# Editing an antibody Fv against a DUF4254 domain-containing protein

Target, a DUF4254 domain-containing protein: MKDILVPISPGELLDKITILRIKQARILDPGKLANVKLELALLEQTWRDRGGGSHDLARDERALEDVNERLWDIEDRIRDKEAKQSFDRDFIELARAVYVCNDERAAIKKRINLQLGSRLVEEKSYKPYR

Starting Fv, with heavy and light chains each numbered sequentially: VH: QVQLQESGPGLVKPSETLSLTCTVSGFLYSSQLWHWVRQAPGKGLEWLGVISLSRYTLYNTPFTSRLTISVDTSKNQFSLKLSSVTAADTAVYYCARQDLLPLDHWGQGTLVTVSS VL: EIVLTQSPDFQSVTPKEKVTITCRASQSVDELLHWYQQKPDQSPKLLIKHVSVLASGIPSRFSGSGSGTDFTLTINSLEAEDAATYYCQQNYGTIATFGQGTKLEIK

Computed backbone of the complex, before any changes:
Amino acid sequence: MKDILVPISPGELLDKITILRIKQARILDPGKLANVKLELALLEQTWRDRGGGSHDLARDERALEDVNERLWDIEDRIRDKEAKQSFDRDFIELARAVYVCNDERAAIKKRINLQLGSRLVEEKSYKPYR
Amino acid sequence: QVQLQESGPGLVKPSETLSLTCTVSGFLYSSQLWHWVRQAPGKGLEWLGVISLSRYTLYNTPFTSRLTISVDTSKNQFSLKLSSVTAADTAVYYCARQDLLPLDHWGQGTLVTVSS
Amino acid sequence: EIVLTQSPDFQSVTPKEKVTITCRASQSVDELLHWYQQKPDQSPKLLIKHVSVLASGIPSRFSGSGSGTDFTLTINSLEAEDAATYYCQQNYGTIATFGQGTKLEIK
């Protein structure tokens, strides 16, 4: 089966690209790394083909990569707590940090989408942090 | 068991650049954020800015033109440079760790006096 | 910019009494508000995180409450060692701001 093509917003595409860059830097398994490199190359080509490099998005791209880097680490720390069955105050703090970072990430994606005039805007509603 | 220690010159002349280093002992998570906060004598705490290990920075608005925060991950060091100082920049300078959300660990602080 | 306004600026207090310090935010910070204690010639120390959660090692006479824009730090039965300056702090949107501080002295 060939790849399935779906429309996505610029913010969603850039978000996925930044996550794949983090995976490329952190994954050690050669088979998984090869899959990540392939997907990253395809998505970066799509980004370039749609003129993504012609916009001044450097600050928002760095902000998006930064929040995704923080989320990766928080989720790893959560997995460490789960593996030890340690559901203490630190576990609750990690879970709270996920929600805060996800709100930040959603705001960055929305800013990118509005700046680039996207028809597709991902809507998220998280009342406790707004 | 993280410990933070500020270091740098205690005396800086007006119009020069204040330069401080925060050395961190212990493990660094990418999810942590590293803040600089200062306190003028007899005054409250003033937030200066923050840096992540990915080198993303945010500065308090009055300082955006004068402040640079940087990190050297090979030395576990965070640096602050504040240019064009005046007597109003005389303060105790703290570095602080944000782990998850609060600033949970603070350095001992270092007094910097701006005087000719 | 979010402004935190504490009240009172200063309070002279008697041991064993209940002390209340307020922090008002210029706009909602949800539950991203923290309290710090700074004793003379010392660094600030985290006292309460997320409005109401005591930091490790903090005595149960300290408590926090509030939400949105209005927050309270309470010291139930003040001890002499609680003489310090207290700051609220928020980091909604990753920019941190502090209240101006509340200084407690023992009568």

Every structure and effect reported here came from a computer prediction of the interface, and none was measured.

## Heavy Ser31 to Thr

Changing heavy Ser31 to Thr was strongly disfavored by the calculation, so the starting design remained the parent sequence. This CDR-H1 serine had hydrogen-bonded to target Asp73 and Arg77 and rested against target Ile74. The mutant could not be placed reliably, suggesting that this snug site had no room for an extra methyl group.

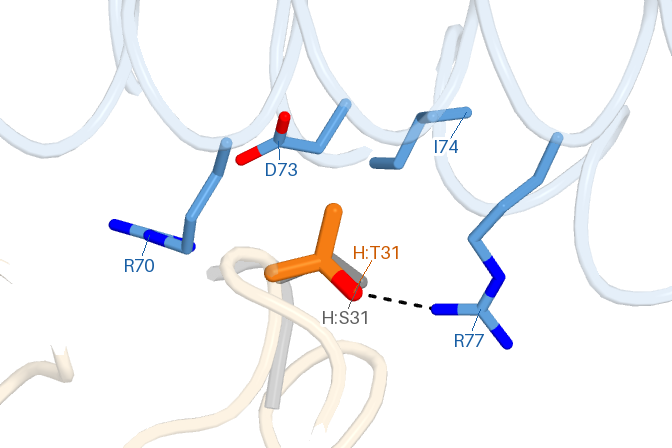
Heavy Ser31 to Thr near target Arg70, Asp73, Ile74 and Arg77, with the old side chain gray, the new one orange and target residues blue. These views use one predicted model apiece and draw its polar contacts as dashes; only those that persist from model to model count as bonds in the text.

## Heavy Ser30 to Pro

Heavy Ser30 to Pro came out ahead in the prediction and joined the parent sequence. Both residues lay against target Asp73, so the contacts did not explain the gain. Proline restricts the backbone and may have steadied CDR-H1 in a suitable shape.

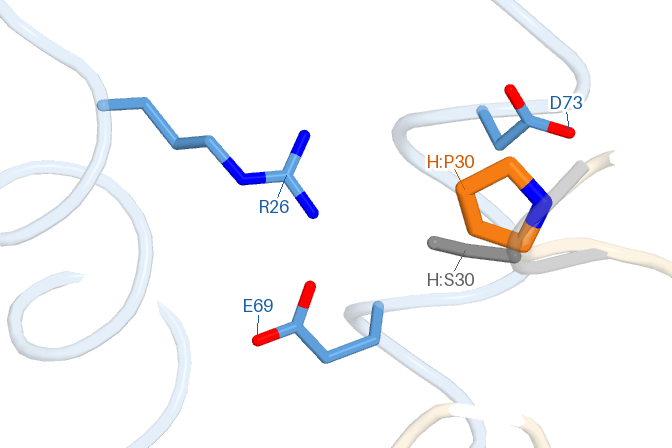
Heavy Ser30 to Pro beside target Arg26, Glu69 and Asp73.

## Heavy Leu33 to Glu

The mutant carrying heavy Leu33 to Glu was a far poorer predicted binder and was set aside. The CDR-H1 leucine had leaned on target Arg70. Although glutamate can pair with arginine, no dependable binding arrangement emerged. The site probably relied on nonpolar contact with the arginine's long side chain, where burying a carboxylate would be costly.

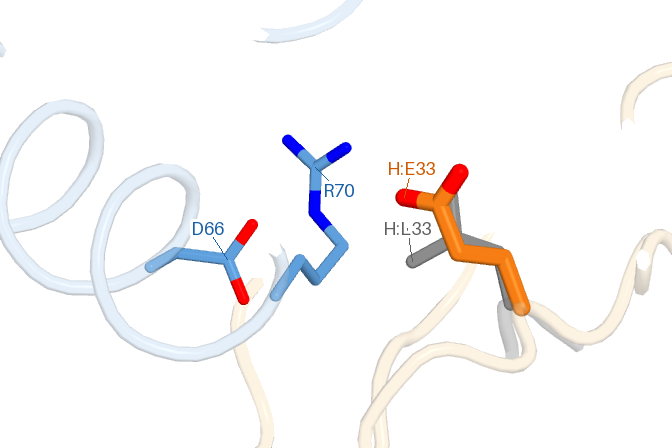
Heavy Leu33 to Glu with target Asp66 and Arg70.

## Light Leu54 to Asn

Light Leu54 to Asn left predicted binding about the same and was not kept. Either residue at this CDR-L2 position only grazed target Arg89. A backbone hydrogen bond between heavy Arg55 and target Arg62 disappeared without apparent cost.

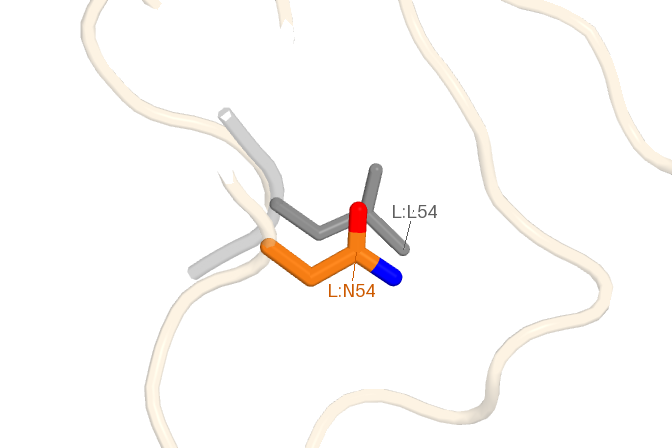
Light Leu54 to Asn, with no target residue close enough to draw.

## Heavy Tyr29 to Ile

Heavy Tyr29 to Ile was predicted to diminish binding sharply, and tyrosine stayed. From CDR-H1, it had covered target Asp73 and Arg77, whereas the mutant's position on the target was uncertain. A shorter, branched side chain probably could not replace the reach and flat face of the ring.

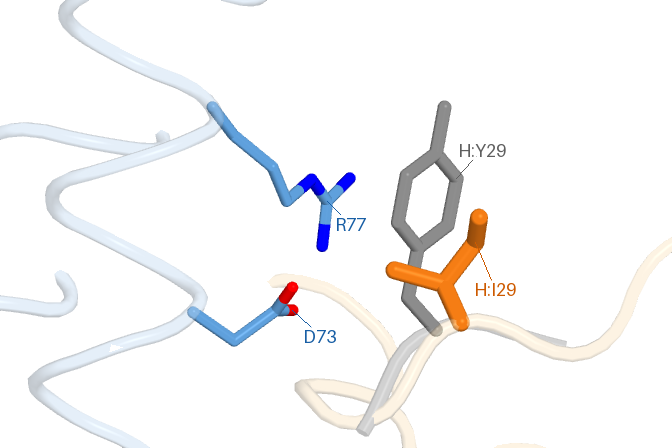
Heavy Tyr29 to Ile near target Asp73 and Arg77, with the mutant laid onto the earlier design's pose.

## Light Leu54 to Met

The calculation was essentially indifferent to light Leu54 to Met, so the parent sequence stood. Flexible, nonpolar methionine brushed target Arg89 just as leucine had, apparently finding nothing more to grip.

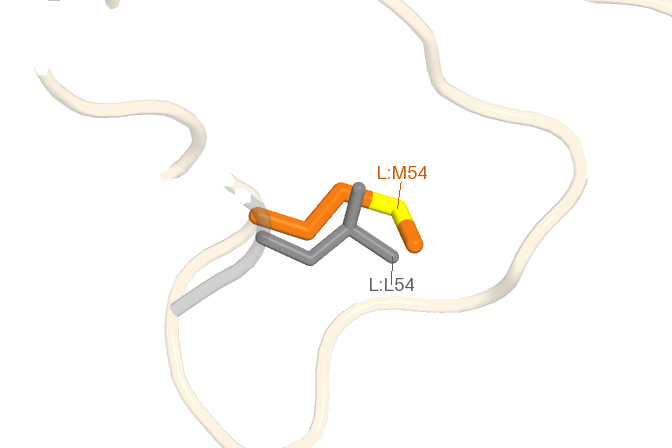
Light Leu54 to Met, with no target residue within drawing range.

## Heavy Ser54 to Trp

With heavy Ser54 to Trp, the Fv underperformed badly in silico, and the edit was dropped. The CDR-H2 serine had formed a hydrogen bond with target Asp66, but the mutant yielded no trustworthy complex. Tryptophan removed the hydroxyl and likely crowded a close polar contact.

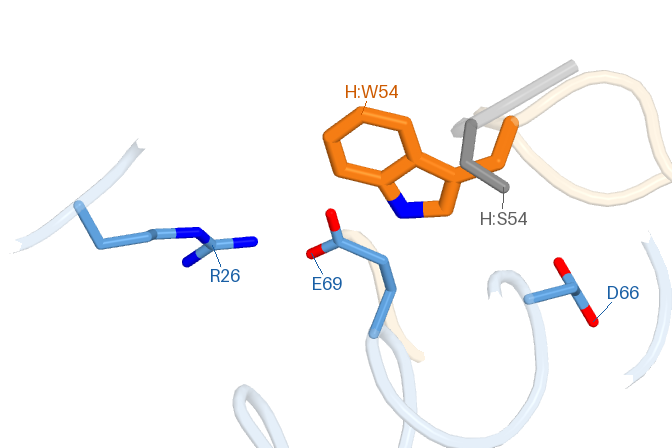
Heavy Ser54 to Trp among target Arg26, Asp66 and Glu69.

## Heavy Tyr56 to Ser

Heavy Tyr56 to Ser came out far behind in the prediction and was discarded. This CDR-H2 tyrosine had stretched along a target helix, touching Arg62, Ala63 and Asp66. Without it, the Fv had no well-defined placement. Serine retained a hydroxyl but could not span that surface, which pointed to the ring as the important feature.

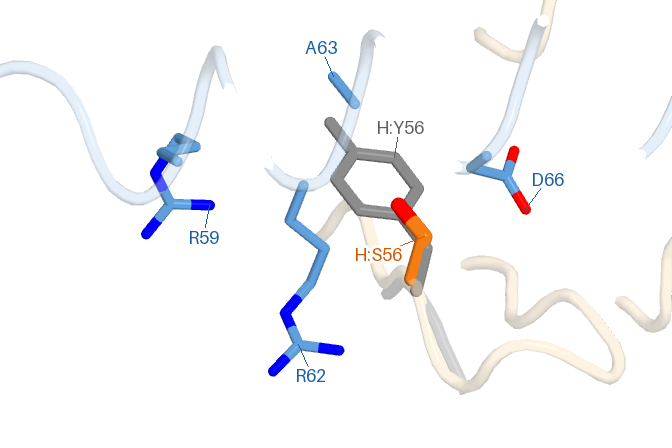
Heavy Tyr56 to Ser alongside target Arg59, Arg62, Ala63 and Asp66.

## Heavy Leu58 to Glu

The calculation favored heavy Leu58 to Glu, which entered the parent sequence alongside heavy Pro30. Leucine in CDR-H2 had scarcely reached target Arg59, while glutamate formed a salt bridge with it. The new charge pair plausibly accounted for the gain, despite the loss of the backbone hydrogen bond between heavy Arg55 and target Arg62. The contrast with heavy position 33 showed that a nearby arginine alone did not make glutamate suitable.

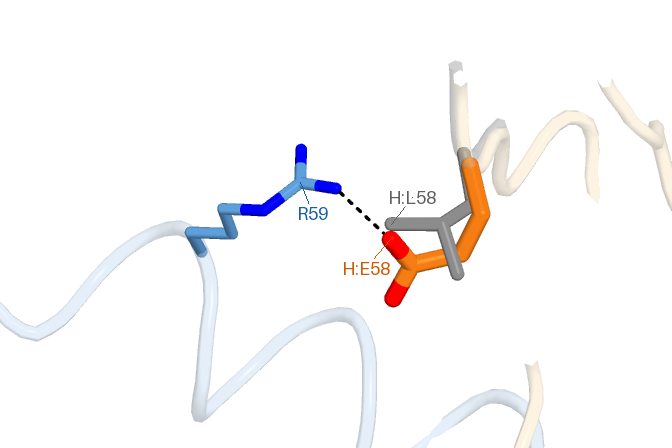
Heavy Leu58 to Glu next to target Arg59.

## Heavy Tyr29 to Val

Heavy Tyr29 to Val gave a poorer predicted binder and was not retained. In the parent sequence, tyrosine lay against target Arg77; valine lost that contact and only skimmed target Asp73. Heavy Arg55 regained its backbone hydrogen bond to target Arg62 without making up the deficit. As with isoleucine, the missing ring was the likely problem. The penalty was smaller here, though the two mutants had different parent sequences.

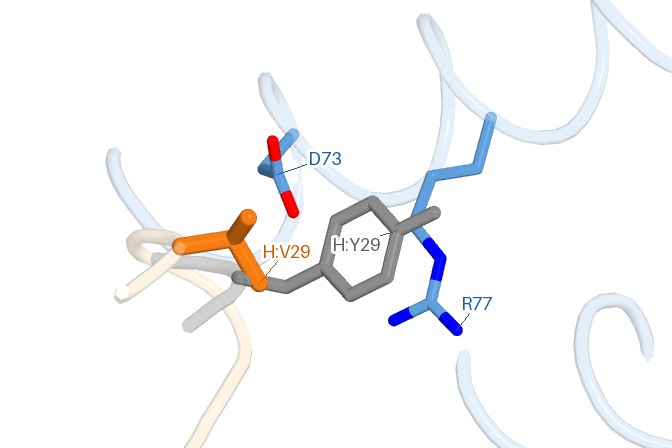
Heavy Tyr29 to Val with target Asp73 and Arg77.

## Light Lys49 to Tyr

The framework edit light Lys49 to Tyr underperformed in silico, so lysine remained. It had nestled against target Glu93 and formed a salt bridge, for which tyrosine offered only a hydrogen bond. Heavy Leu100 also lost contact with target Ile74, and heavy Leu101 with target Arg96. Both the missing charge and a disturbed CDR-H3 may have contributed.

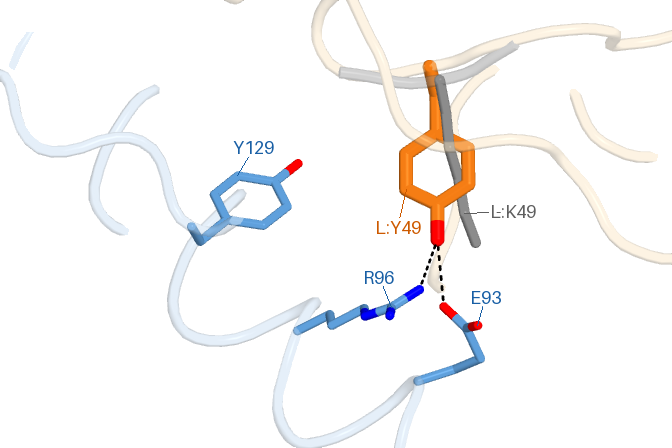
Light Lys49 to Tyr near target Glu93, Arg96 and Tyr129, with the old binder laid onto the new pose.

## Light Leu54 to Val

Light Leu54 to Val came out roughly level with the parent sequence and was passed over. The smaller valine kept the same glancing contact with target Arg89, consistent with a position on the rim of the interface.

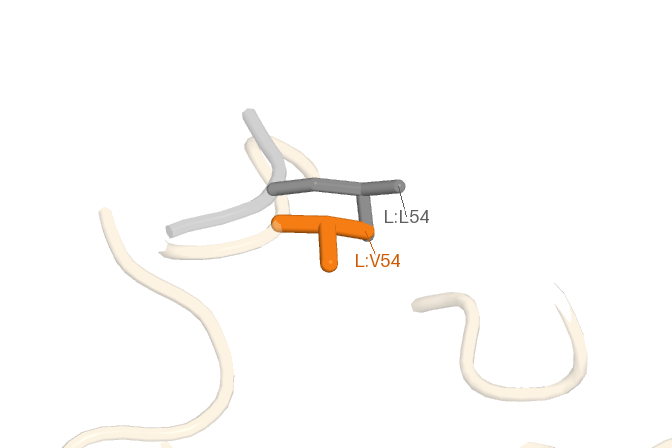
Light Leu54 to Val, with the target too distant to be drawn.

## Heavy Leu101 to Lys

Predicted binding hardly moved with heavy Leu101 to Lys, and the edit was not adopted. The CDR-H3 leucine had touched target Arg96 and Val100. Lysine kept only the valine contact but added a salt bridge to target Glu104, while light Lys49 lost its salt bridge to target Glu93. The gains and losses appeared to cancel.

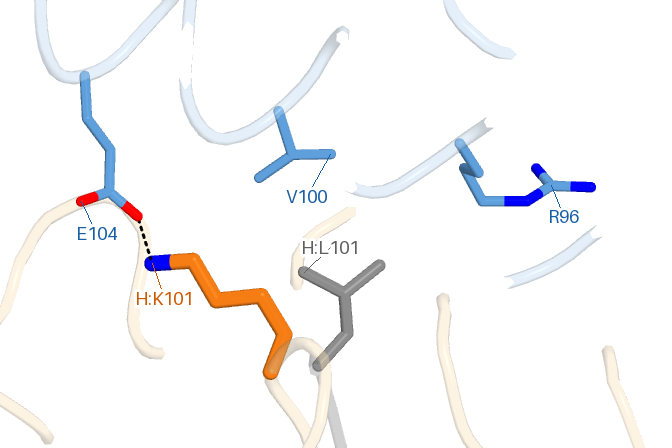
Heavy Leu101 to Lys among target Arg96, Val100 and Glu104.

## Light Leu54 to Ile

Light Leu54 to Ile made no appreciable difference in silico, leaving the parent sequence unchanged. Leucine had been in faint contact with target Arg89, and isoleucine had no consistent partner. Together with asparagine, methionine and valine, this suggested that the side chain here contributed little.

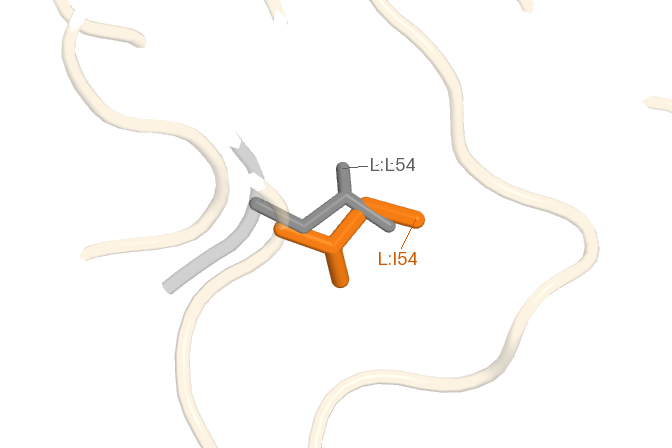
Light Leu54 to Ile, with no target residue near enough to show.

## Heavy Ser52 to Tyr

The calculation heavily disfavored heavy Ser52 to Tyr, and serine was retained. Like heavy Ser54, this CDR-H2 residue had hydrogen-bonded to target Asp66. The mutant did not settle into a credible binding position. Tyrosine carries its hydroxyl much farther from the backbone, so it probably overshot the aspartate and obstructed the loop's approach.

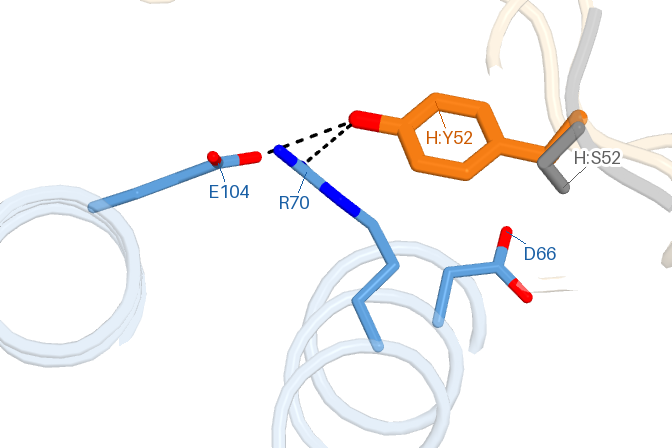
Heavy Ser52 to Tyr with target Asp66, Arg70 and Glu104.

## Heavy Glu58 to Asp

Heavy Glu58 to Asp was predicted to boost binding and was carried forward. The shorter acid preserved the salt bridge with target Arg59, and heavy Tyr56 now lay against that arginine and hydrogen-bonded to it. Aspartate may have drawn the arginine closer to CDR-H2, outweighing a lost contact between heavy Leu100 and target Ile74.

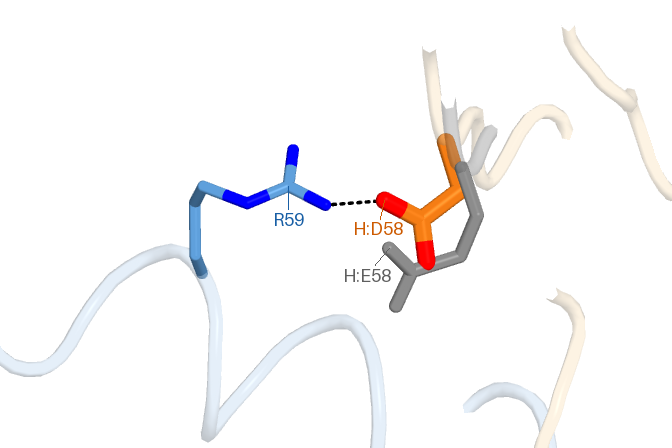
Heavy Glu58 to Asp beside target Arg59.

## Heavy Ser30 to Pro with heavy Leu58 to Asp

The best design overall differed from the start by heavy Ser30 to Pro and heavy Leu58 to Asp. It far outperformed the starting Fv in silico, and its interface was modelled with confidence.

Final Fv: VH: QVQLQESGPGLVKPSETLSLTCTVSGFLYPSQLWHWVRQAPGKGLEWLGVISLSRYTDYNTPFTSRLTISVDTSKNQFSLKLSSVTAADTAVYYCARQDLLPLDHWGQGTLVTVSS VL: EIVLTQSPDFQSVTPKEKVTITCRASQSVDELLHWYQQKPDQSPKLLIKHVSVLASGIPSRFSGSGSGTDFTLTINSLEAEDAATYYCQQNYGTIATFGQGTKLEIK

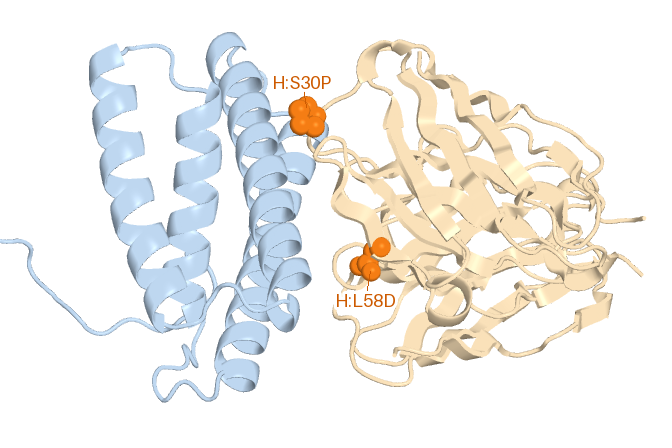
The whole final complex, with the target pale blue, the binder pale orange and the changed side chains, heavy Pro30 and Asp58, as orange spheres.

## What this target wanted from a binder

The predictions favored a binder that met the target's charged helices mainly through its heavy chain. Small hydroxyl side chains suited the close polar sites: heavy Ser31 at target Asp73 and Arg77, and heavy Ser52 and Ser54 at target Asp66. Around them, the calculation preferred aromatic rings at heavy positions 29 and 56, proline at heavy 30, and leucine at heavy 33 against target Arg70. Heavy position 58 did best with an acid facing target Arg59, aspartate more so than glutamate.

In the final model, heavy Asp99 also paired with target Arg77, heavy Leu100 rested on target Glu93 and Leu94, and light Glu31, Leu32 and His50 engaged target Arg96, Val100 and Glu93, respectively. These positions were never edited, so their preferences remained untested. Heavy position 101 accepted leucine or lysine against target Val100, and light position 54 tolerated every replacement tried.

The predictions argued against enlarging the serines at heavy 31, 52 and 54, trading either contacting heavy tyrosine for a smaller residue, placing an acid at heavy 33, or exchanging light Lys49 for tyrosine.